Nanobody variants against a Tetrahymena Skp1 homolog

A site that mixes hydrophobic side chains with charged ones poses a chemical problem: a binder must fit its contours while compensating any polar group it takes out of water. Here the site spans helices and loops of the S-phase kinase-associated protein 1 homolog from Tetrahymena thermophila.

Target sequence: MDKGSTKVKLLSLENEIIEVDEEVAKKSQLIKNMIEDTGTEDDIPIPNVKKEILLKILEYCEKHKNDNPPEIEKPLTTSNLSELVDPYDAKFIDIENLEQLFEIILAANYLDIKSLLDLACAKVATLIKNKTPDEIRKTFNIPNDFTPEEEAQIREENKWAEEATS

Starting nanobody: EVQLVESGGGLVQPGGSLRLSCAASGRTEDILFMAWYRQAPGKGRELVAGIFFSGATNYADSVKGRFTISRDNAKNTLYLQMNSLRPEDTAVYYCVALLIARNEERGGKVELSLYWGQGTLVTVSS

Predicted starting complex, target first:
């Protein structure tokens, strides 16, 4: 019997209400501090997180409401997260839409959910492993901020480095 | 924007040690990830070591156990401690920063940016 379960109301970036168990919400250190300071009677504003992302984060918090995921091995010994973390966590963070992954990173940092932040950063680390900078730009759809002239200058500077080290 | 300035490169004998530094300035609060890349003569740039602001790290297999990456968040400075250096470690070493931020002018979309330093030359030769 879940006698101590209290609901809290979170207010997303869109000003939409998400009702969730207090125990689940407290996996966020930010929300935990807000509840301890002001209680649960008022809506708890989460102005930097879209509802879609907040719901996904709360799924993670629900899974882990009664445990603390072990710290992820540092340094990473493999690019296969399923060898390093709980199978649930590996699947949770296996997100094809990289914009959503980066939204989760920003939200986990904002909400101070360290285990989720560590998991998301580990996922990015596996995506970066063995990639050149140009491959990283393509993988993450990073615009090239250099003009053609700046790119040419960079290539010229790199030529001297190649010659100097032979 | 972020500016990255590397230092600490030089000539060292095999088996020696060097410590590289990369000072970051500008919008350093947006830095998600910093790394050292290197480019040996006639080769492409390869990841040497990276560190996320969360503390998560990764290393190229060729440097594990010999190189240590660290970051002083108060000084916004990235370090690479290079021990047991070998001739194949000879390269120009580049500091790289990956930033993550919302672009208010584009509806608050999450955007990434990638910045480079100028590089610092490490030569391992007897």
């Amino acid at each position: 019997m879940d006698k101590g379960s209290t609901k809290v109301k979170l207010l997303s970036l869109e000003n939409e209400i998400i009702e969730v168990d207090e125990e689940v919400a407290k996996k966020s250190q930010l929300i935990k501090n807000m509840i301890e300071d002001t209680g649960t009677e008022d809506d708890i504003p989460i102005p930097n997180v879209k509802k879609e992302i907040l719901l996904k984060i709360l799924e993670y918090c629900e899974k882990h409401k009664n445990d603390n995921p072990p710290e992820i091995e540092k340094p990473l010994t493999t690019s296969n997260l399923s060898e390093l973390v709980d199978p649930y966590d590996a699947k949770f963070i296996d997100i094809e839409n990289l914009e959503q992954l980066f939204e989760i990173i920003l939200a986990a940092n904002y909400l101070d959910i360290k285990s989720l932040l560590d998991l998301a950063c580990a996922k990015v680390a596996t995506l970066i492993k063995n990639k050149t900078p140009d491959e990283i730009r393509k993988t993450f759809n990073i615009p090239n901020d250099f003009t053609p002239e700046e790119e040419a200058q960079i290539r010229e500077e790199n030529k001297w480095a190649e010659e100097a080290t032979s | 924007e972020v500016q990255l300035v590397e230092s600490g490169g030089g000539l060292v004998q095999p088996g020696g040690s060097l410590r590289l530094s990369c000072a970051a300035s500008g919008r350093t609060e947006d830095i998600l990830f910093m790394a050292w890349y290197r480019q040996a003569p006639g080769k492409g740039r390869e990841l040497v070591a990276g560190i996320f602001f969360s503390g998560a790290t990764n290393y190229a297999d060729s440097v594990k156990g010999r190189f240590t990456i660290s970051r002083d968040n108060a000084k916004n400075t990235l370090y690479l401690q290079m021990n047991s250096l070998r001739p194949e470690d000879t390269a120009v070493y580049y500091c790289v920063a990956l930033l993550i931020a919302r672009n208010e002018e584009r509806g608050g979309k999450v955007e990434l940016s990638l910045y480079w330093g100028q590089g610092t030359l490490v030569t391992v030769s007897s």

However plausible, all structures and binding effects here are computed, not measured. Numbering is sequential along each chain and follows no antibody scheme. Mutations are in the binder, and the residues they contact are the target's. Each mutant is made from and compared with the working design, the best so far.

What does F53I do in CDR2, where Phe53 rests against target Asn109 and Leu117? The mutant outperforms the start in silico and becomes the working design. Ile53 keeps only Leu117, while the backbone of binder Gly55 gains a hydrogen bond to Lys74. A smaller side chain may let the loop settle differently.

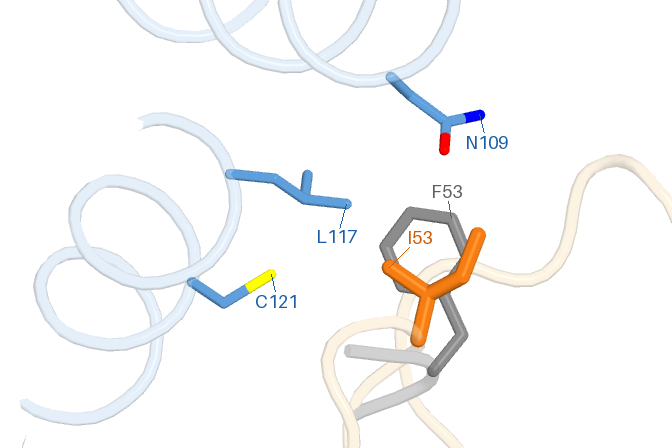
F53I, with the old side chain gray, the new one orange, and target Asn109, Leu117 and Cys121 blue. In every panel, a dashed line is a polar contact in that particular model; some don't hold up in repeat predictions, and the text doesn't count them.

How does N58I+R102L+G108H fare? Asn58 grazes Pro75 and Ala125, and Gly108 grazes Glu103. Arg102 forms a salt bridge with Glu103, hydrogen-bonds to the Asn48 backbone and touches Leu106. The calculation favors the trio, which is carried forward. In a shifted pose, Ile58 meets Leu76 and Ile128, Leu102 meets Asn48 and Leu106, and His108 reaches Leu13. Added nonpolar contact may outweigh the lost polar bonds, though no single mutation can be credited.

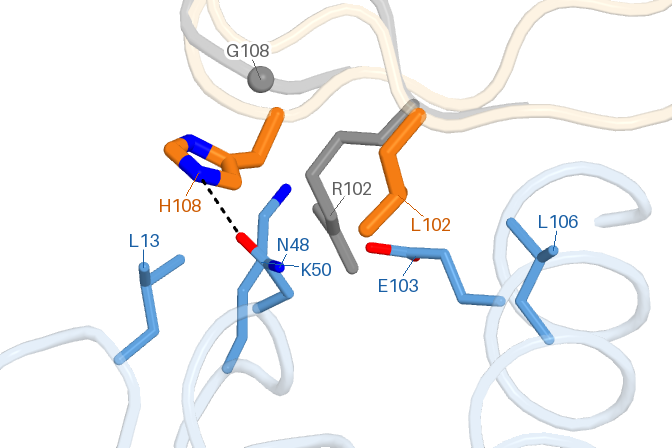
R102L and G108H near target Leu13, Asn48, Glu103 and Leu106.

Binder Leu112 lies against Phe102, Phe140 and Ile142; what follows from L112K? Predicted stability is about the same, so leucine stays. Lys112 retains those partners and pairs with Glu99, a salt bridge that may merely repay the cost of partly burying a charge.

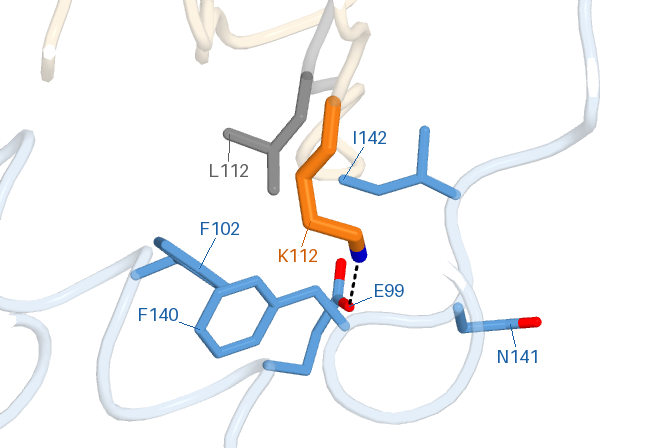
L112K among target Glu99, Phe102, Phe140 and Ile142.

What if L112M replaces that same leucine instead? The calculation has no real preference, and the working design stands. Met112 keeps both phenylalanines but loses Ile142, suggesting that covering the aromatic pair suffices.

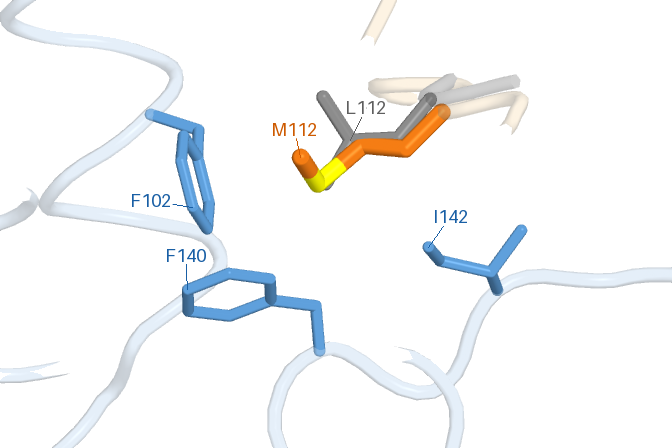
L112M beside target Phe102, Phe140 and Ile142.

What comes of A56S, where Ala56 only brushes Lys74? The mutant ties in silico and is set aside. Ser56 skims Lys74 and Asp118, apparently too short to engage either firmly.

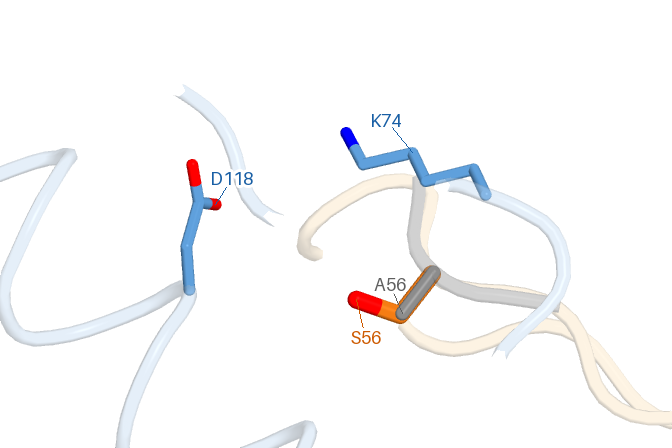
A56S near target Lys74 and Asp118.

How does I100V+H108L+S113G compare, given that Ile100 contacts Phe102 and Leu106, His108 contacts Leu13, and Ser113 hardly reaches Ile142? The prediction scarcely moves, and none is kept. Each replacement has its predecessor's partners, which probably explains the tie.

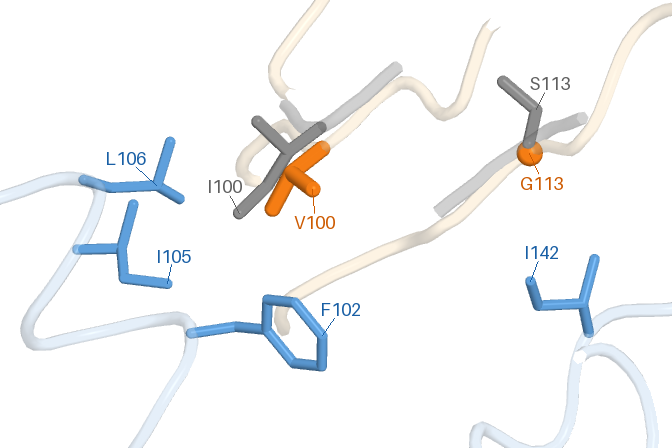
I100V and S113G with target Phe102, Leu106 and Ile142.

What does A56I make of alanine's glancing contact with Lys74? It is predicted to stabilize the complex slightly and joins the working design. Ile56 nestles among Ile72, Lys74, Leu76 and Ala122, plausibly filling space that alanine and serine leave empty. Backbone hydrogen bonds lost at binder Ser54 and Tyr59 may limit the gain.

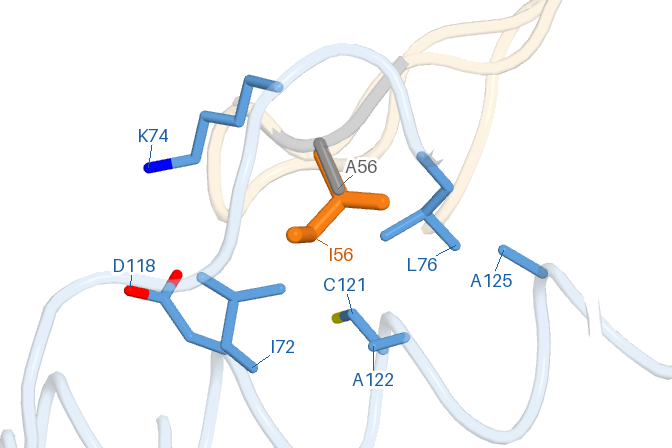
A56I among target Ile72, Lys74, Leu76 and Ala122.

Binder Ile58 now leans on Leu76; what is the effect of I58D? The mutant underperforms in silico, so isoleucine remains. Asp58 leaves Leu76 and forms a salt bridge with Lys129. That pairing probably cannot repay both the lost hydrophobic contact and the partial dehydration of a carboxylate.

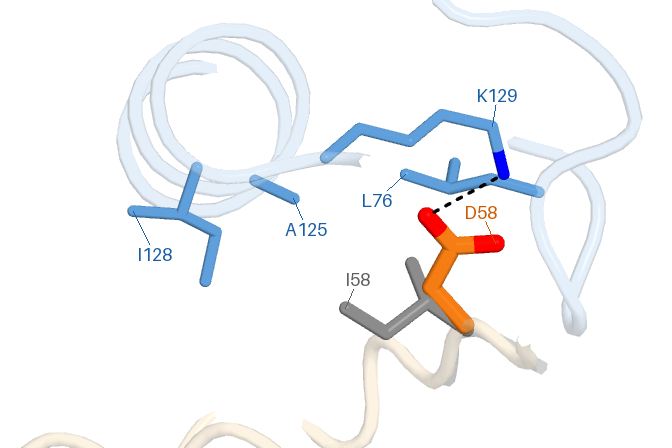
I58D near target Leu76, Ile128 and Lys129.

What happens with A101G+H108L+S113R, where Ala101 grazes Leu106, His108 rests on Leu13 and Ser113 brushes Ile142? Computed stability is essentially unchanged, as is the working design. Gly101 and Leu108 keep the old contacts, while Arg113 gains a salt bridge with Asp145, perhaps too exposed to water to add much.

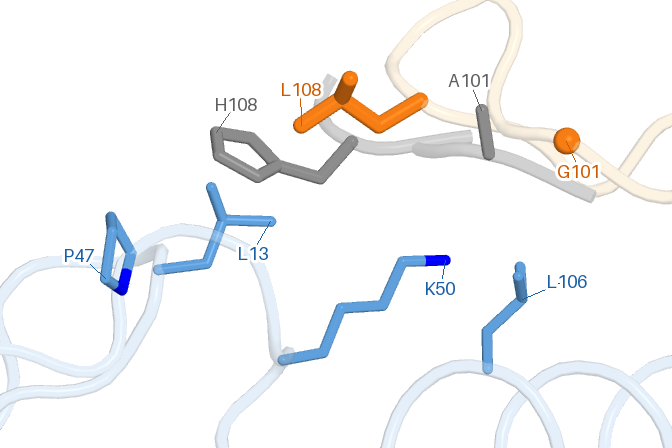
H108L and A101G with target Leu13, Pro47, Lys50 and Leu106.

Where does I100V+R106E+L112K rank? Ile100 touches Phe102 and Leu106, Arg106 has no steady partner, and Leu112 touches Phe102, Phe140 and Ile142. The mutant comes out level in silico and is not adopted. Val100 and Lys112 preserve those contacts, the lysine again pairs with Glu99, and binder Glu106 stays free, so the main packing seems undisturbed.

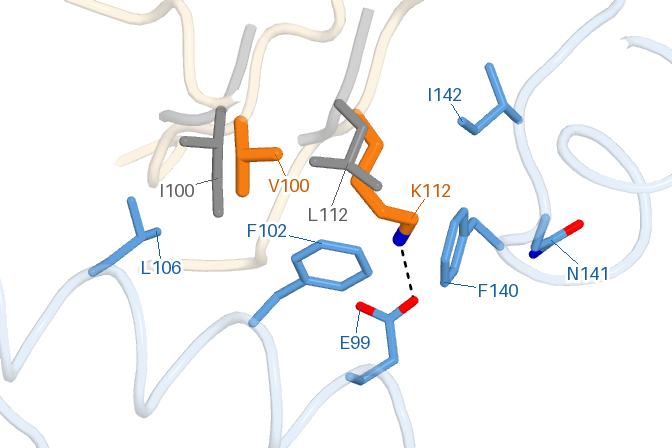
L112K and I100V with target Glu99, Phe102, Leu106 and Phe140.

What do the aromatic rings of I100F+A101Y+S113W bring? Ile100 sits on Phe102 and Leu106, while Ala101 and Ser113 just reach Leu106 and Ile142, respectively. The set is predicted to destabilize the complex and is dropped. Phe100 trades Phe102 for Ile105, Tyr101 still only grazes Leu106, and Trp113 finds Phe146. Binder Leu102 also loses Leu106, so the added bulk may unseat CDR3.

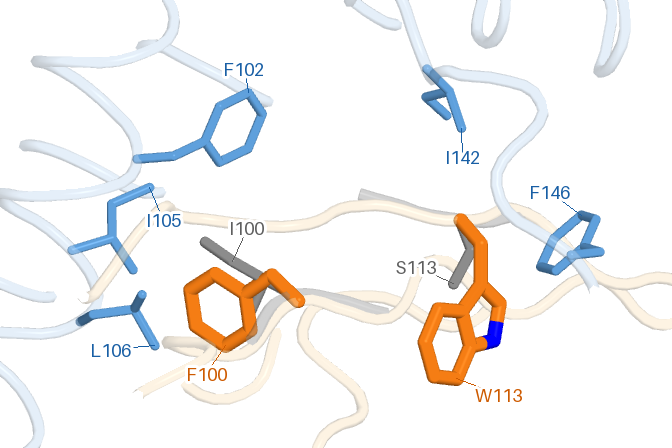
I100F and S113W near target Phe102, Ile105 and Phe146, with the old binder laid onto the new pose.

In CDR1, Leu32 contacts Phe102 and Ile105; what does L32I change? The calculation rates the two alike, and leucine is retained. Ile32 holds only Phe102, suggesting that the Ile105 contact is dispensable or offset by new hydrogen bonds elsewhere.

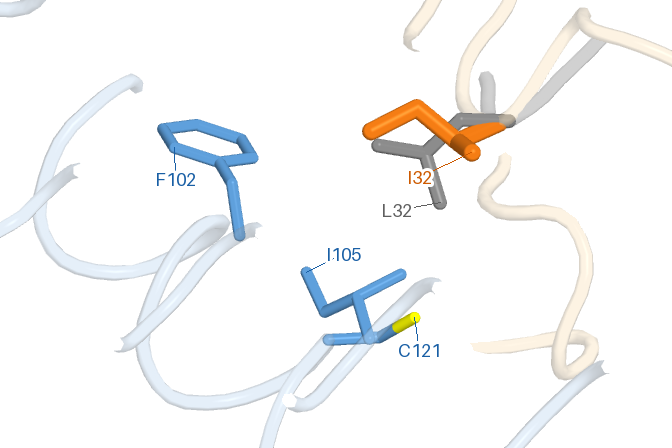
L32I beside target Phe102 and Ile105.

How does I56M do where Ile56 meets Ile72, Lys74, Leu76 and Ala122? It makes no appreciable difference to predicted stability, so isoleucine stays. Met56 reaches the same residues, its flexible nonpolar chain presumably adapting to the same space.

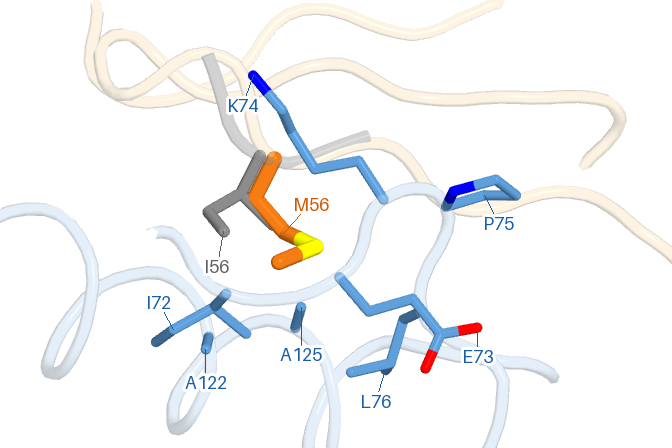
I56M among target Ile72, Lys74, Leu76 and Ala122.

And I56Y, amid those same neighbors? This mutation is disfavored by the calculation and discarded. Tyr56 keeps them all, adding Ala125 and a hydrogen bond to the Glu73 backbone. However, binder Phe52 loses Ile128 and binder Ser54 loses Cys121, so the rigid ring may lever CDR2 out of place.

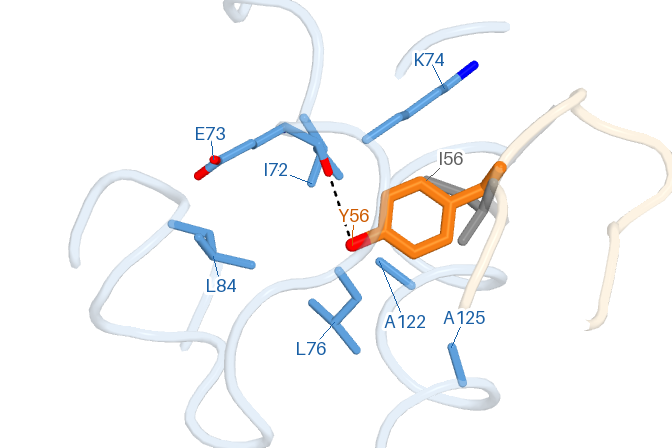
I56Y among target Ile72, Glu73, Leu76 and Ala125.

What does A101Y do alone, where Ala101 lightly touches Leu106? It is neutral in silico and is not kept. Tyr101 makes the same marginal contact. The earlier aromatic trio's setback therefore probably stems from I100F, S113W or the combination.

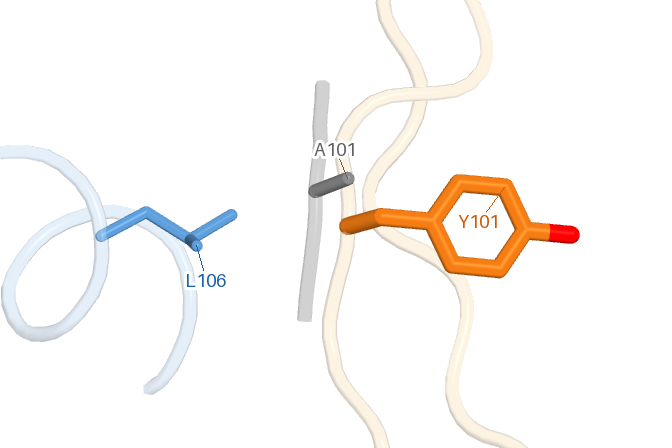
A101Y beside target Leu106.

What results from F52W+T57N+L112V? Phe52 covers Cys121, Val124, Ala125 and Ile128; Thr57 touches Pro75 and hydrogen-bonds to Leu76, backbone to backbone; Leu112 contacts Phe102, Phe140 and Ile142. The mutant underperforms the working design in silico and is rejected. Trp52 and Asn57 preserve the old contacts, but Val112 loses Phe140, which lysine and methionine both kept. That gap or crowding by tryptophan could be responsible, but neither is tested alone.

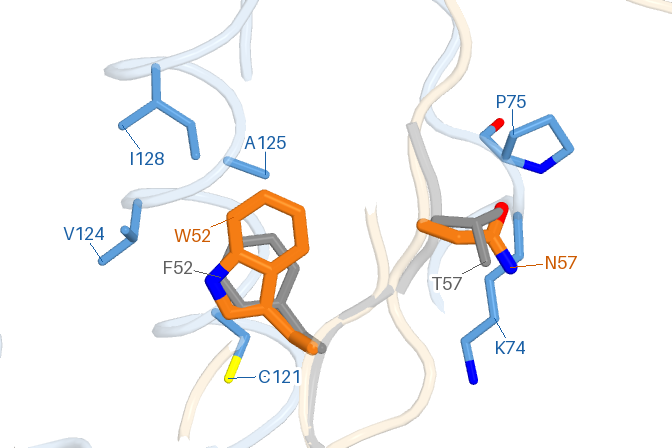
F52W and T57N with target Pro75, Cys121, Val124, Ala125 and Ile128.

The best design overall carries F53I+A56I+N58I+R102L+G108H. It far outperforms the start in silico, and its interface is modelled with confidence.

Final sequence: EVQLVESGGGLVQPGGSLRLSCAASGRTEDILFMAWYRQAPGKGRELVAGIFISGITIYADSVKGRFTISRDNAKNTLYLQMNSLRPEDTAVYYCVALLIALNEERGHKVELSLYWGQGTLVTVSS

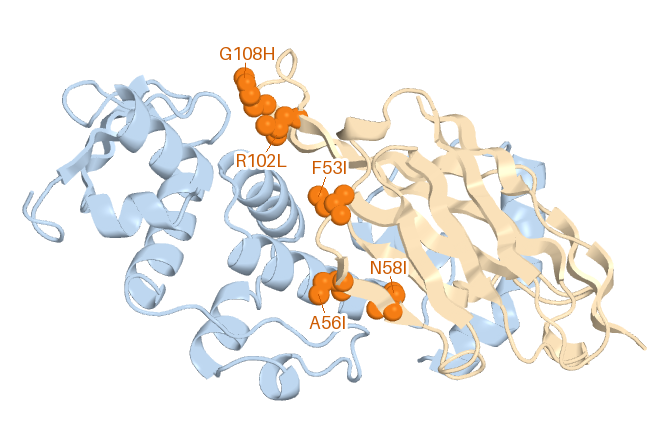
The final complex, with the target pale blue, the binder pale orange and side chains that differ from the start as orange spheres.

For this target, the predictions favor nonpolar side chains sized to fit. In CDR2, Phe52 covers the target helix from Cys121 to Ile128, Ile53 meets Leu117, and the Thr57 backbone pairs with Leu76. Position 56 does best with isoleucine or methionine, and position 58 with isoleucine against Leu76.

In CDR3, the calculations support isoleucine or valine at 100, against target Phe102 and Leu106, and a chain at 112 long enough to reach both Phe102 and Phe140. Binder Leu102 and His108 are favored as part of a group with Ile58, while position 101 is permissive.

The predictions argue against aspartate at 58, tyrosine at 56, and the combinations I100F+A101Y+S113W and F52W+T57N+L112V. None of the mutants with an added salt bridge comes out ahead, so preserving hydrophobic fit is expected to matter more than adding charge pairs.